# Minibinder variants against a bacterial DUF4326 domain-containing protein

Target, a DUF4326 domain-containing protein from Bacteria: MTPRRIQMSRARPWRAENPDAVIVARPTKWGNPFDFRAAAEAGYSDGRRDAADAFAEWLRGEDWGIPQGQTRAGMAAKLVVIRRSLHELRGHDLACWCPPGPCHADVLLRIANKEN

Starting binder: SKNRSGAEQRLSREAKQLIPDLRRDMAETEAQYPATLARLQQMADEGDDDQDKDDILKQYAEYLQQYYAVAQEALAENQALYDRLNN

Predicted starting complex, target first:
């Protein structure tokens, strides 16, 4: 069974159907620190796609700068925590609030289930 | 004597600069806990599933423990590196 992204919903019994799913929303360690909603509302970016792409590149070691409300030291520590914890996500469905479309949970699915 | 290579001098300066940055980030992270708890409580008041809130709170507590362990490790490593290069 291939792990998949699950949308969290009160109208649907997602938890009963996915008892082993891991919530990856803020403020858990899996939450995406990048937020482009303001830029998207002003017409400067595809907010959800850019946030997911920034997350993926950050996990690979690329410098996307320091998101608002974050520090360089905090981002470095969060990255270490995520990297040491990725094995916890292997084989699990991932639950987030995101509707269909780009989401950092897709990035986590790919990275956590990547063969070495 | 403090006659170190250029690479060692750069490492010593980087460690000296990183230590206060780490301490500040740890303090700011601790100071944000009440606000984060309040936001999670607001989710419940707005009709979000209490079980989702409880799961997120548990994961947040785990994250804080893991974050402090990583930050304390980095702080100790940088302090030890600085001391070794300057003694």
């Amino acid at each position: 069974m291939t792990p998949r992204r699950i949308q969290m919903s009160r109208a649907r019994p997602w938890r009963a159907e996915n008892p082993d799913a891991v919530i990856v929303a803020r403020p858990t360690k899996w939450g995406n620190p990048f937020d482009f909603r303001a830029a998207a509302e002003a017409g400067y970016s595809d907010g959800r796609r850019d946030a997911a792409d920034a997350f993926a590149e950050w996990l690979r070691g690329e410098d996307w700068g320091i998101p608002q409300g974050q520090t360089r030291a905090g981002m470095a520590a969060k990255l270490v925590v995520i990297r040491r914890s990725l094995h916890e996500l292997r084989g699990h469905d991932l639950a987030c609030w995101c509707p269909p479309g780009p989401c950092h949970a897709d990035v986590l699915l790919r990275i956590a289930n990547k063969e070495n | 004597s403090k006659n170190r290579s250029g690479a060692e001098q750069r490492l010593s300066r980087e460690a000296k600069q990183l230590i206060p940055d780490l301490r500040r980030d740890m303090a700011e992270t601790e100071a944000q806990y009440p606000a984060t708890l309040a936001r999670l409580q607001q989710m419940a008041d707005e009709g979000d599933d209490d079980q989702d809130k409880d799961d997120i709170l548990k994961q947040y507590a785990e994250y804080l423990q893991q974050y402090y362990a990583v930050a304390q490790e980095a702080l100790a490593e940088n302090q030890a590196l600085y001391d070794r290069l300057n003694n």

All structures and binding effects described here were predicted computationally, not measured.

## Binder helix 2 around target V81

In trial 1, the prediction was that adopting V70->I would loosen the hold on the target. Binder V70, in helix 2, sat against target A77, V80 and V81. Isoleucine met the same three residues, so its extra carbon found no new partner and may have fitted the patch less comfortably. Although binder D52 gained a hydrogen bond to target W14, the starting design remained the running best.

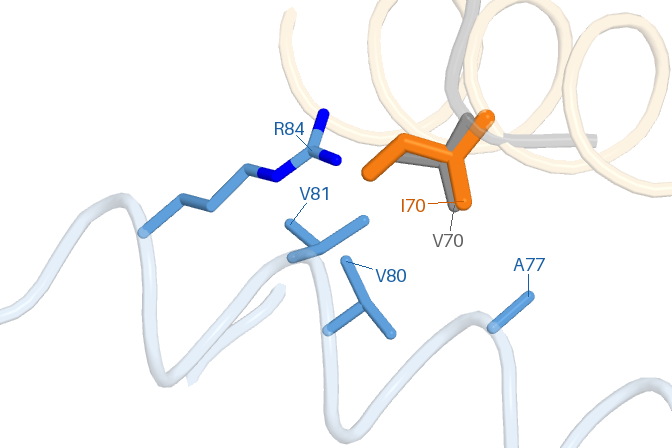
V70->I beside target A77, V80, V81 and R84, with the old side chain in gray, the new one in orange and target residues in blue. Each close-up shows one of several predicted models, with close polar atoms joined by dashes; the text goes by what most predictions agree on, which may be fewer bonds.

Trial 2 evaluated Y63->K, which badly hurt predicted binding. The binder's tyrosine had rested against target K29, K78 and V81, and the lysine variant could not be placed reliably on the target. A plausible reading is that an aromatic ring suited the valine and the hydrocarbon stems of the two lysines, whereas another positive charge did not. Y63 stayed.

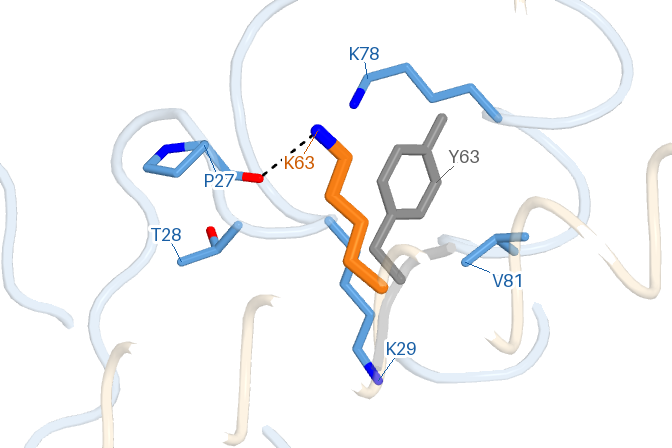
Y63->K with target P27, T28, K29, K78 and V81.

Next to the running best, the Q66->W variant of trial 3 was predicted to bind far worse. Binder Q66 had hydrogen-bonded to target K29 while leaning on V81. With tryptophan, no dependable bound arrangement emerged. The indole lacks glutamine's hydrogen-bond acceptor and may also have been too bulky for the site, and the mutation was dropped.

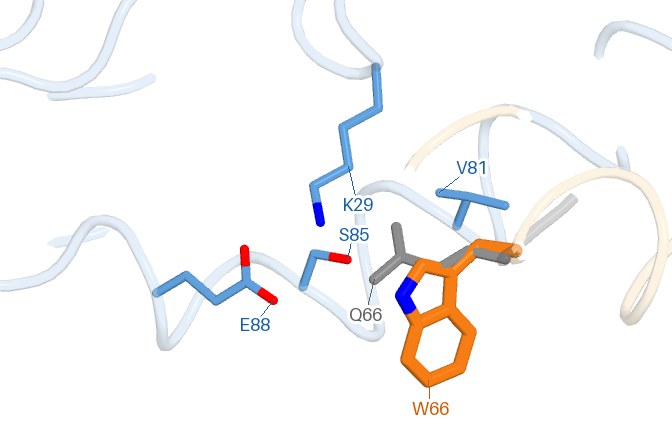
Q66->W with target K29, V81, S85 and E88.

## Polar contacts at target R15, K29 and W14

The variant in trial 4, carrying R4->L and Q51->E, was predicted to bind better. Binder position 4, in a loop, made no lasting contact as either residue. Position 51, in helix 2, lay against target R15 before and after, and a negative charge beside that arginine could have been favorable. Elsewhere, binder L18 came against target A73, and binder D52 hydrogen-bonded to target W14. The trial did not separate the two mutations, and both entered the running best.

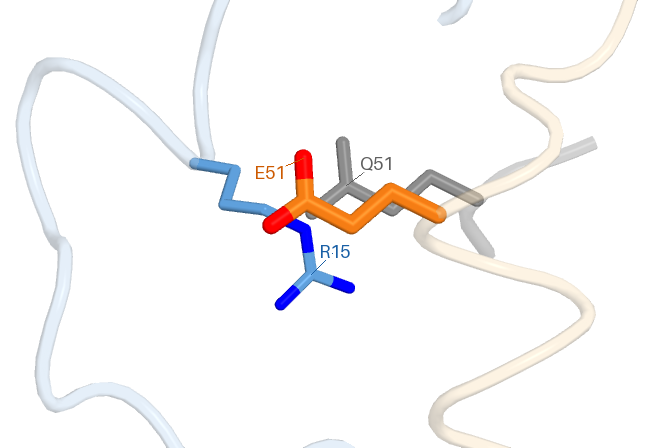
Q51->E beside target R15.

In silico, Q66->E with N78->L lowered affinity in trial 5. Binder E66 turned the hydrogen bond with target K29 into a salt bridge and still touched V81, but it also brought a negative charge close to target E88. That repulsion may have outweighed the new pairing. The bond from binder D52 to target W14 disappeared too. Binder position 78 had no stable contact either way, though its effect could not be excluded. Neither mutation was kept.

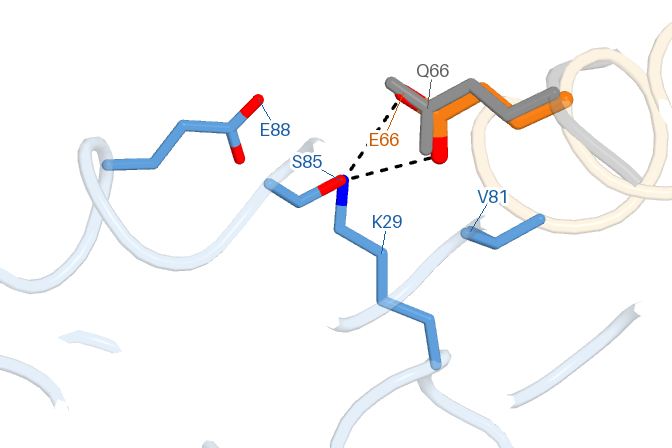
Q66->E among target K29, V81, S85 and E88.

Trial 6 predicted that, were D55->R adopted, the target would be held about as tightly. Binder D55 had formed a salt bridge with target R15 and touched I23. Arginine instead lay along R15 despite their like charges and hydrogen-bonded to the backbone of target A21. Among other shifts, binder D49 took up a salt bridge with R15, so neighboring acids may have cushioned the charge reversal. The running best retained D55.

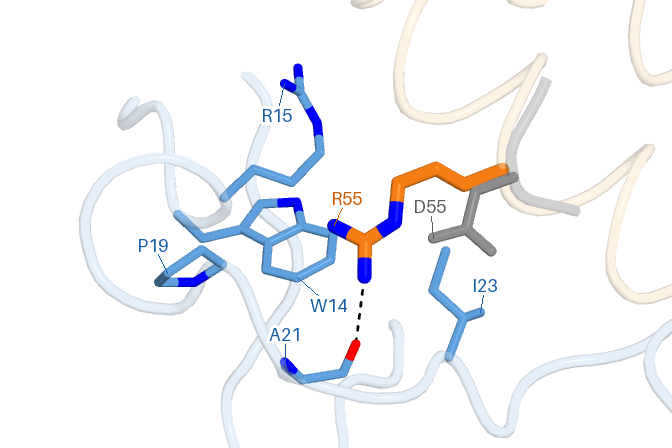
D55->R with target W14, R15, P19, A21 and I23.

Binding was computed in trial 7 for D48->A with D52->E, which together neither helped nor hurt appreciably. Binder loop residue 48 went from having no regular partner to grazing target R10. At binder position 52, glutamate kept the hydrogen bond and side-chain contact with target W14 and reached M8, but gave up the salt bridge to R15. These changes may have offset each other, and the pair was not carried forward.

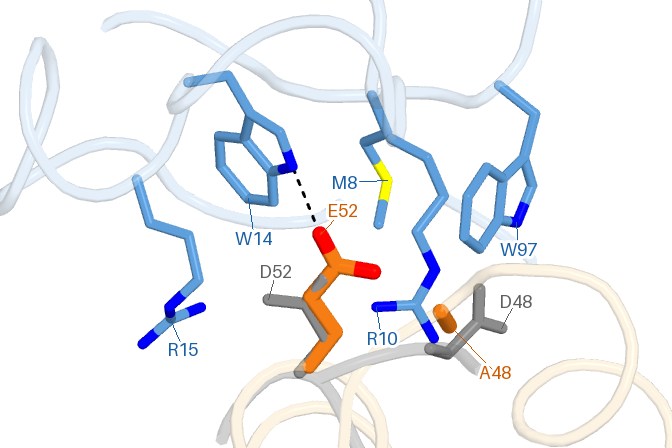
D52->E and D48->A with target M8, R10, W14, R15 and W97.

## The target's A77 patch and flanking loops

Compared with the running best, the V70->L variant of trial 8 had far worse predicted binding. Leucine still met target A77 and V80 but no longer V81, and binder Q66 lost its hydrogen bond to target K29. Contacts from binder helix 1 shifted as well. Together with the isoleucine result, this suggested that position 70 had room for valine and that larger side chains disturbed how the helix sat.

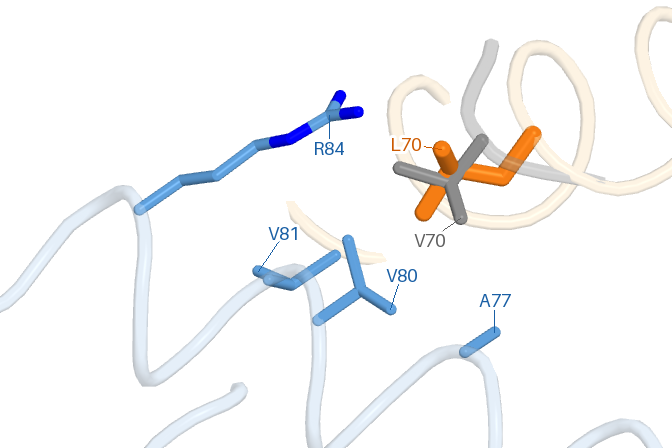
V70->L against target A77, V80, V81 and R84.

The E46->Q variant of trial 9 was expected to bind about equally well. Binder E46, in helix 1, had only brushed target R10, and glutamine settled against it more fully. There had been no salt bridge to lose, which may explain why removing the charge mattered little. The running best did not change.

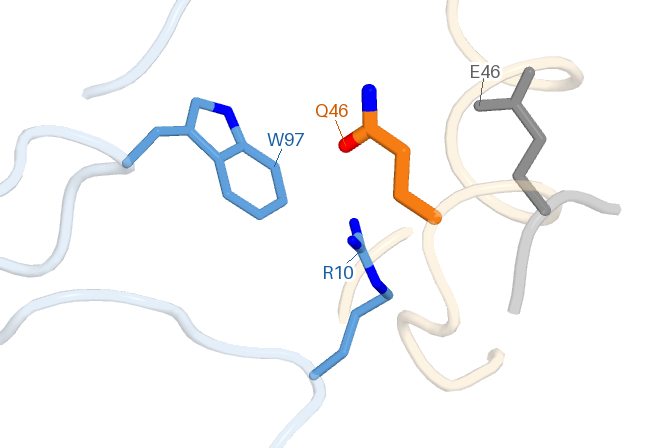
E46->Q near target R10 and W97, with the old binder superimposed on the new pose.

By computation, Y67->F reduced affinity in trial 10. Binder Y67, in helix 2, had rested on target A77, and phenylalanine touched both A77 and G74. Binder D25 gained contact with target T71, while binder L18 lost contact with target A73. These small exchanges did not clearly explain the cost of removing the hydroxyl. Tyrosine was retained.

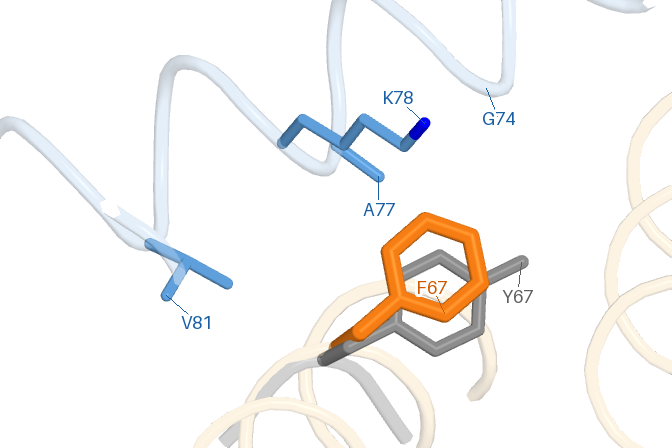
Y67->F with target G74, A77, K78 and V81.

Adopting D48->L and Q59->E in trial 11 was predicted to weaken the hold on the target. Binder L48 found a nonpolar contact with target W97. Binder E59 stayed against target T28 but lost the glutamine's hydrogen bond to the backbone of I23, and binder D55 also parted from I23. A carboxylate cannot donate a hydrogen bond as an amide can, which offers one explanation, although neither mutation was tested alone. Both were set aside.

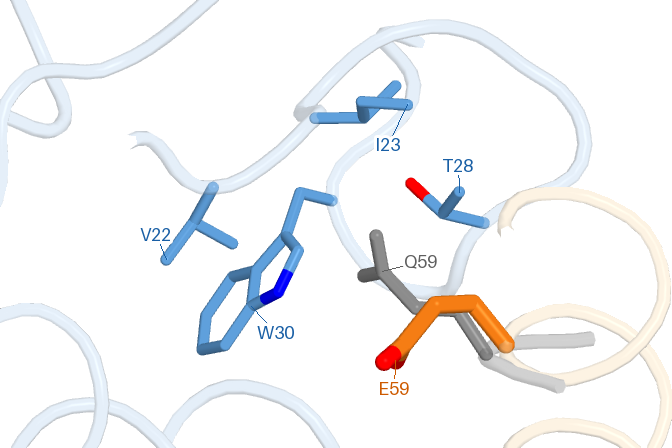
Q59->E with target V22, I23, T28 and W30.

## Target T71 to G74 and the acids around R15

Trial 12 assessed L18->D, which helped predicted binding. Binder L18, in helix 1, had touched only target A73. Aspartate preserved that contact and added a salt bridge to target R72, suggesting that this spot rewarded a complementary charge more than a nonpolar side chain. Binder D21 also met target T71, binder D25 hydrogen-bonded to the backbone of target G74, and binder Y63 reached target T28. D18 joined the running best.

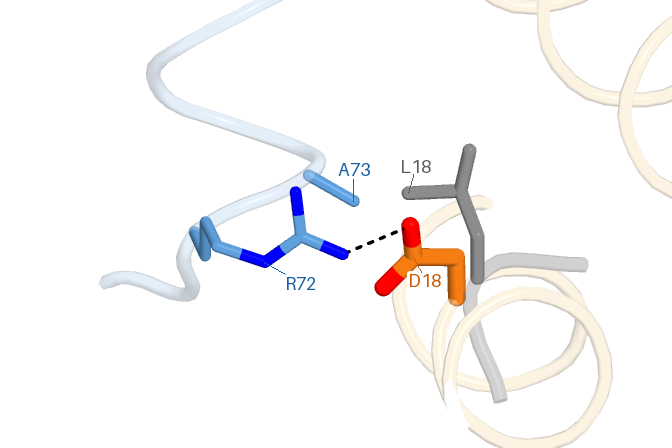
L18->D beside target R72 and A73.

Against that running best, the trial 13 variant with E51->D and E73->D was modelled as binding about equally well. Both mutations shortened an acidic side chain by one carbon. Binder E51 by now formed a salt bridge with target R15, and aspartate kept the contact without the bridge. Binder D73 no longer reached target R84. Both bridges thus appeared dispensable, perhaps because water competes well for surface charges. The glutamates stayed.

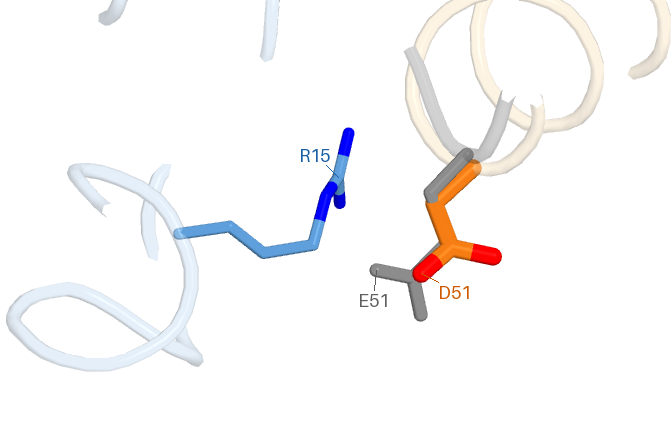
E51->D beside target R15.

The trial 14 variant, combining D21->V and D55->Q, was predicted to bind far worse. Binder V21 kept contact with target T71 and added A73, but binder D18 lost both A73 and its salt bridge to target R72. Binder Q55 traded the salt bridge with target R15 for hydrogen bonds to R15 and the A21 backbone, while binder L40 left target P27. Since position 55 had tolerated arginine, disruption around D18 was a plausible cause, but the pairing left this unproven. Neither mutation was retained.

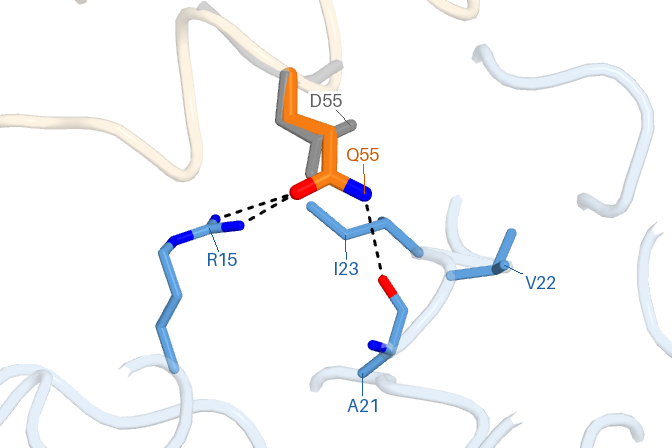
D55->Q with target R15, A21, V22 and I23.

In silico, E51->Q left affinity essentially unchanged in trial 15. The binder's glutamine remained against target R15 without the salt bridge. This reversed one mutation from trial 4 and indicated that the charge at position 51 was unnecessary in this background, so the earlier gain could not simply be assigned to it. E51 remained in the running best.

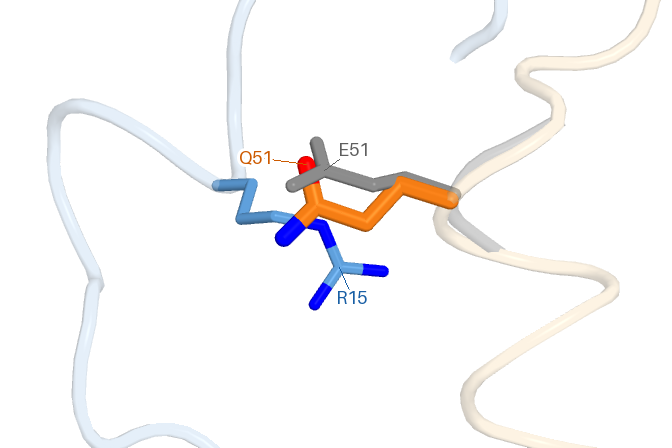
E51->Q beside target R15.

For trial 16, the prediction was that adopting D25->I would tighten the hold on the target. Binder D25, in helix 1, had hydrogen-bonded to target T71 and the G74 backbone, whereas isoleucine only skimmed T71, A73 and G74. New bonds appeared elsewhere: binder E14 and Q17 hydrogen-bonded to target R72, and binder D50 formed a salt bridge with target R10. Meanwhile binder T36 and L40 left target P27, and binder M43 left target W97. The benefit may have come from a resettling of the binder, or from no longer stripping water from an aspartate. I25 was carried forward.

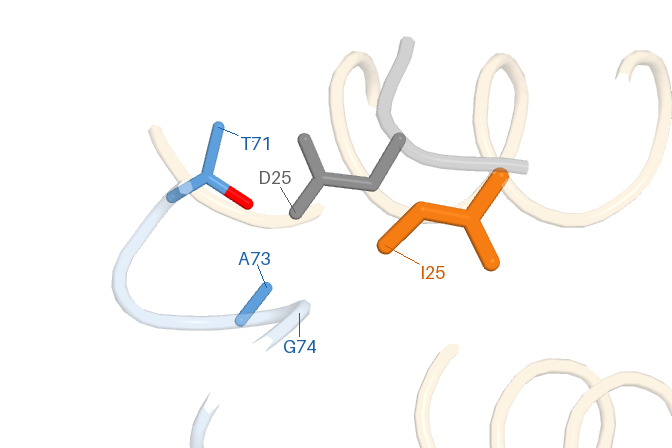
D25->I with target T71, A73 and G74.

Trial 17 evaluated Y67->F on the updated running best, where it made little difference to predicted binding. Binder Y67 now hydrogen-bonded to the backbone of target G74 and lay against A77 and K78. Phenylalanine lost the bond but touched all three residues. The contacts did not explain why the hydroxyl mattered less than in trial 10, but the contrast suggested a dependence on the surrounding design. Y67 was kept.

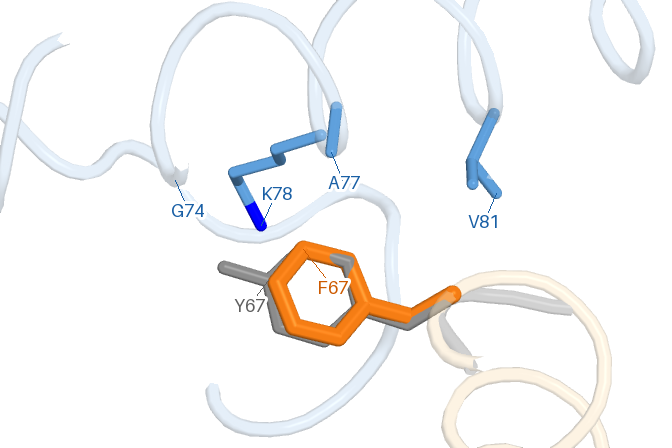
Y67->F beside target G74, A77, K78 and V81.

## The interface as a whole

The best design overall came from trial 16. It carried R4->L, L18->D, D25->I and Q51->E, and was predicted to bind far better than the start, with a confidently modelled interface.

Final binder: SKNLSGAEQRLSREAKQDIPDLRRIMAETEAQYPATLARLQQMADEGDDDEDKDDILKQYAEYLQQYYAVAQEALAENQALYDRLNN

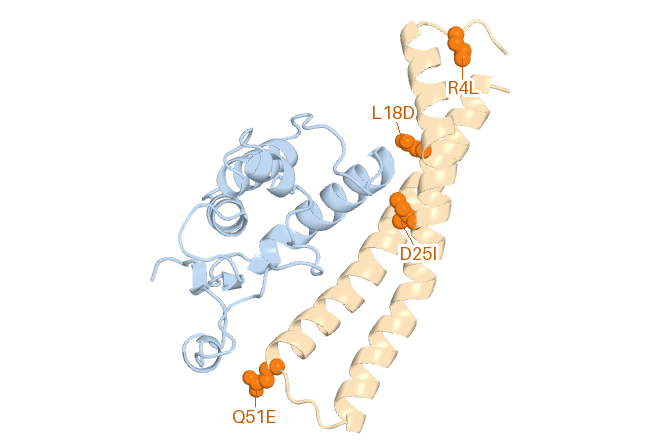
The whole final complex, with the target in pale blue, the binder in pale orange and side chains that differ from the start as orange spheres.

The predictions favored a closely fitted binder helix 2 against target K29, A77, K78, V80 and V81. That meant a small valine at binder position 70, tyrosine at 63 and a neutral glutamine at 66, near the opposite charges of target K29 and E88. At binder position 67, tyrosine was the safer of the two aromatic residues. Binder Q59 offered an amide to the backbone of target I23, while binder I56 and Y60 covered target P27, though those two were never varied.

On binder helix 1, the predictions favored aspartate at 18 to pair with target R72, and isoleucine over aspartate at 25. Binder positions 51, 52 and 55 formed an acidic cluster around target R15, yet each could give up its salt bridge in at least one variant without a clear predicted cost.

The changes to avoid, on these predictions, were larger aliphatic side chains at binder position 70, lysine at 63 and tryptophan at 66. Glutamate at 59 or 66 and valine at 21 also warranted caution, although each was tested only alongside a second mutation.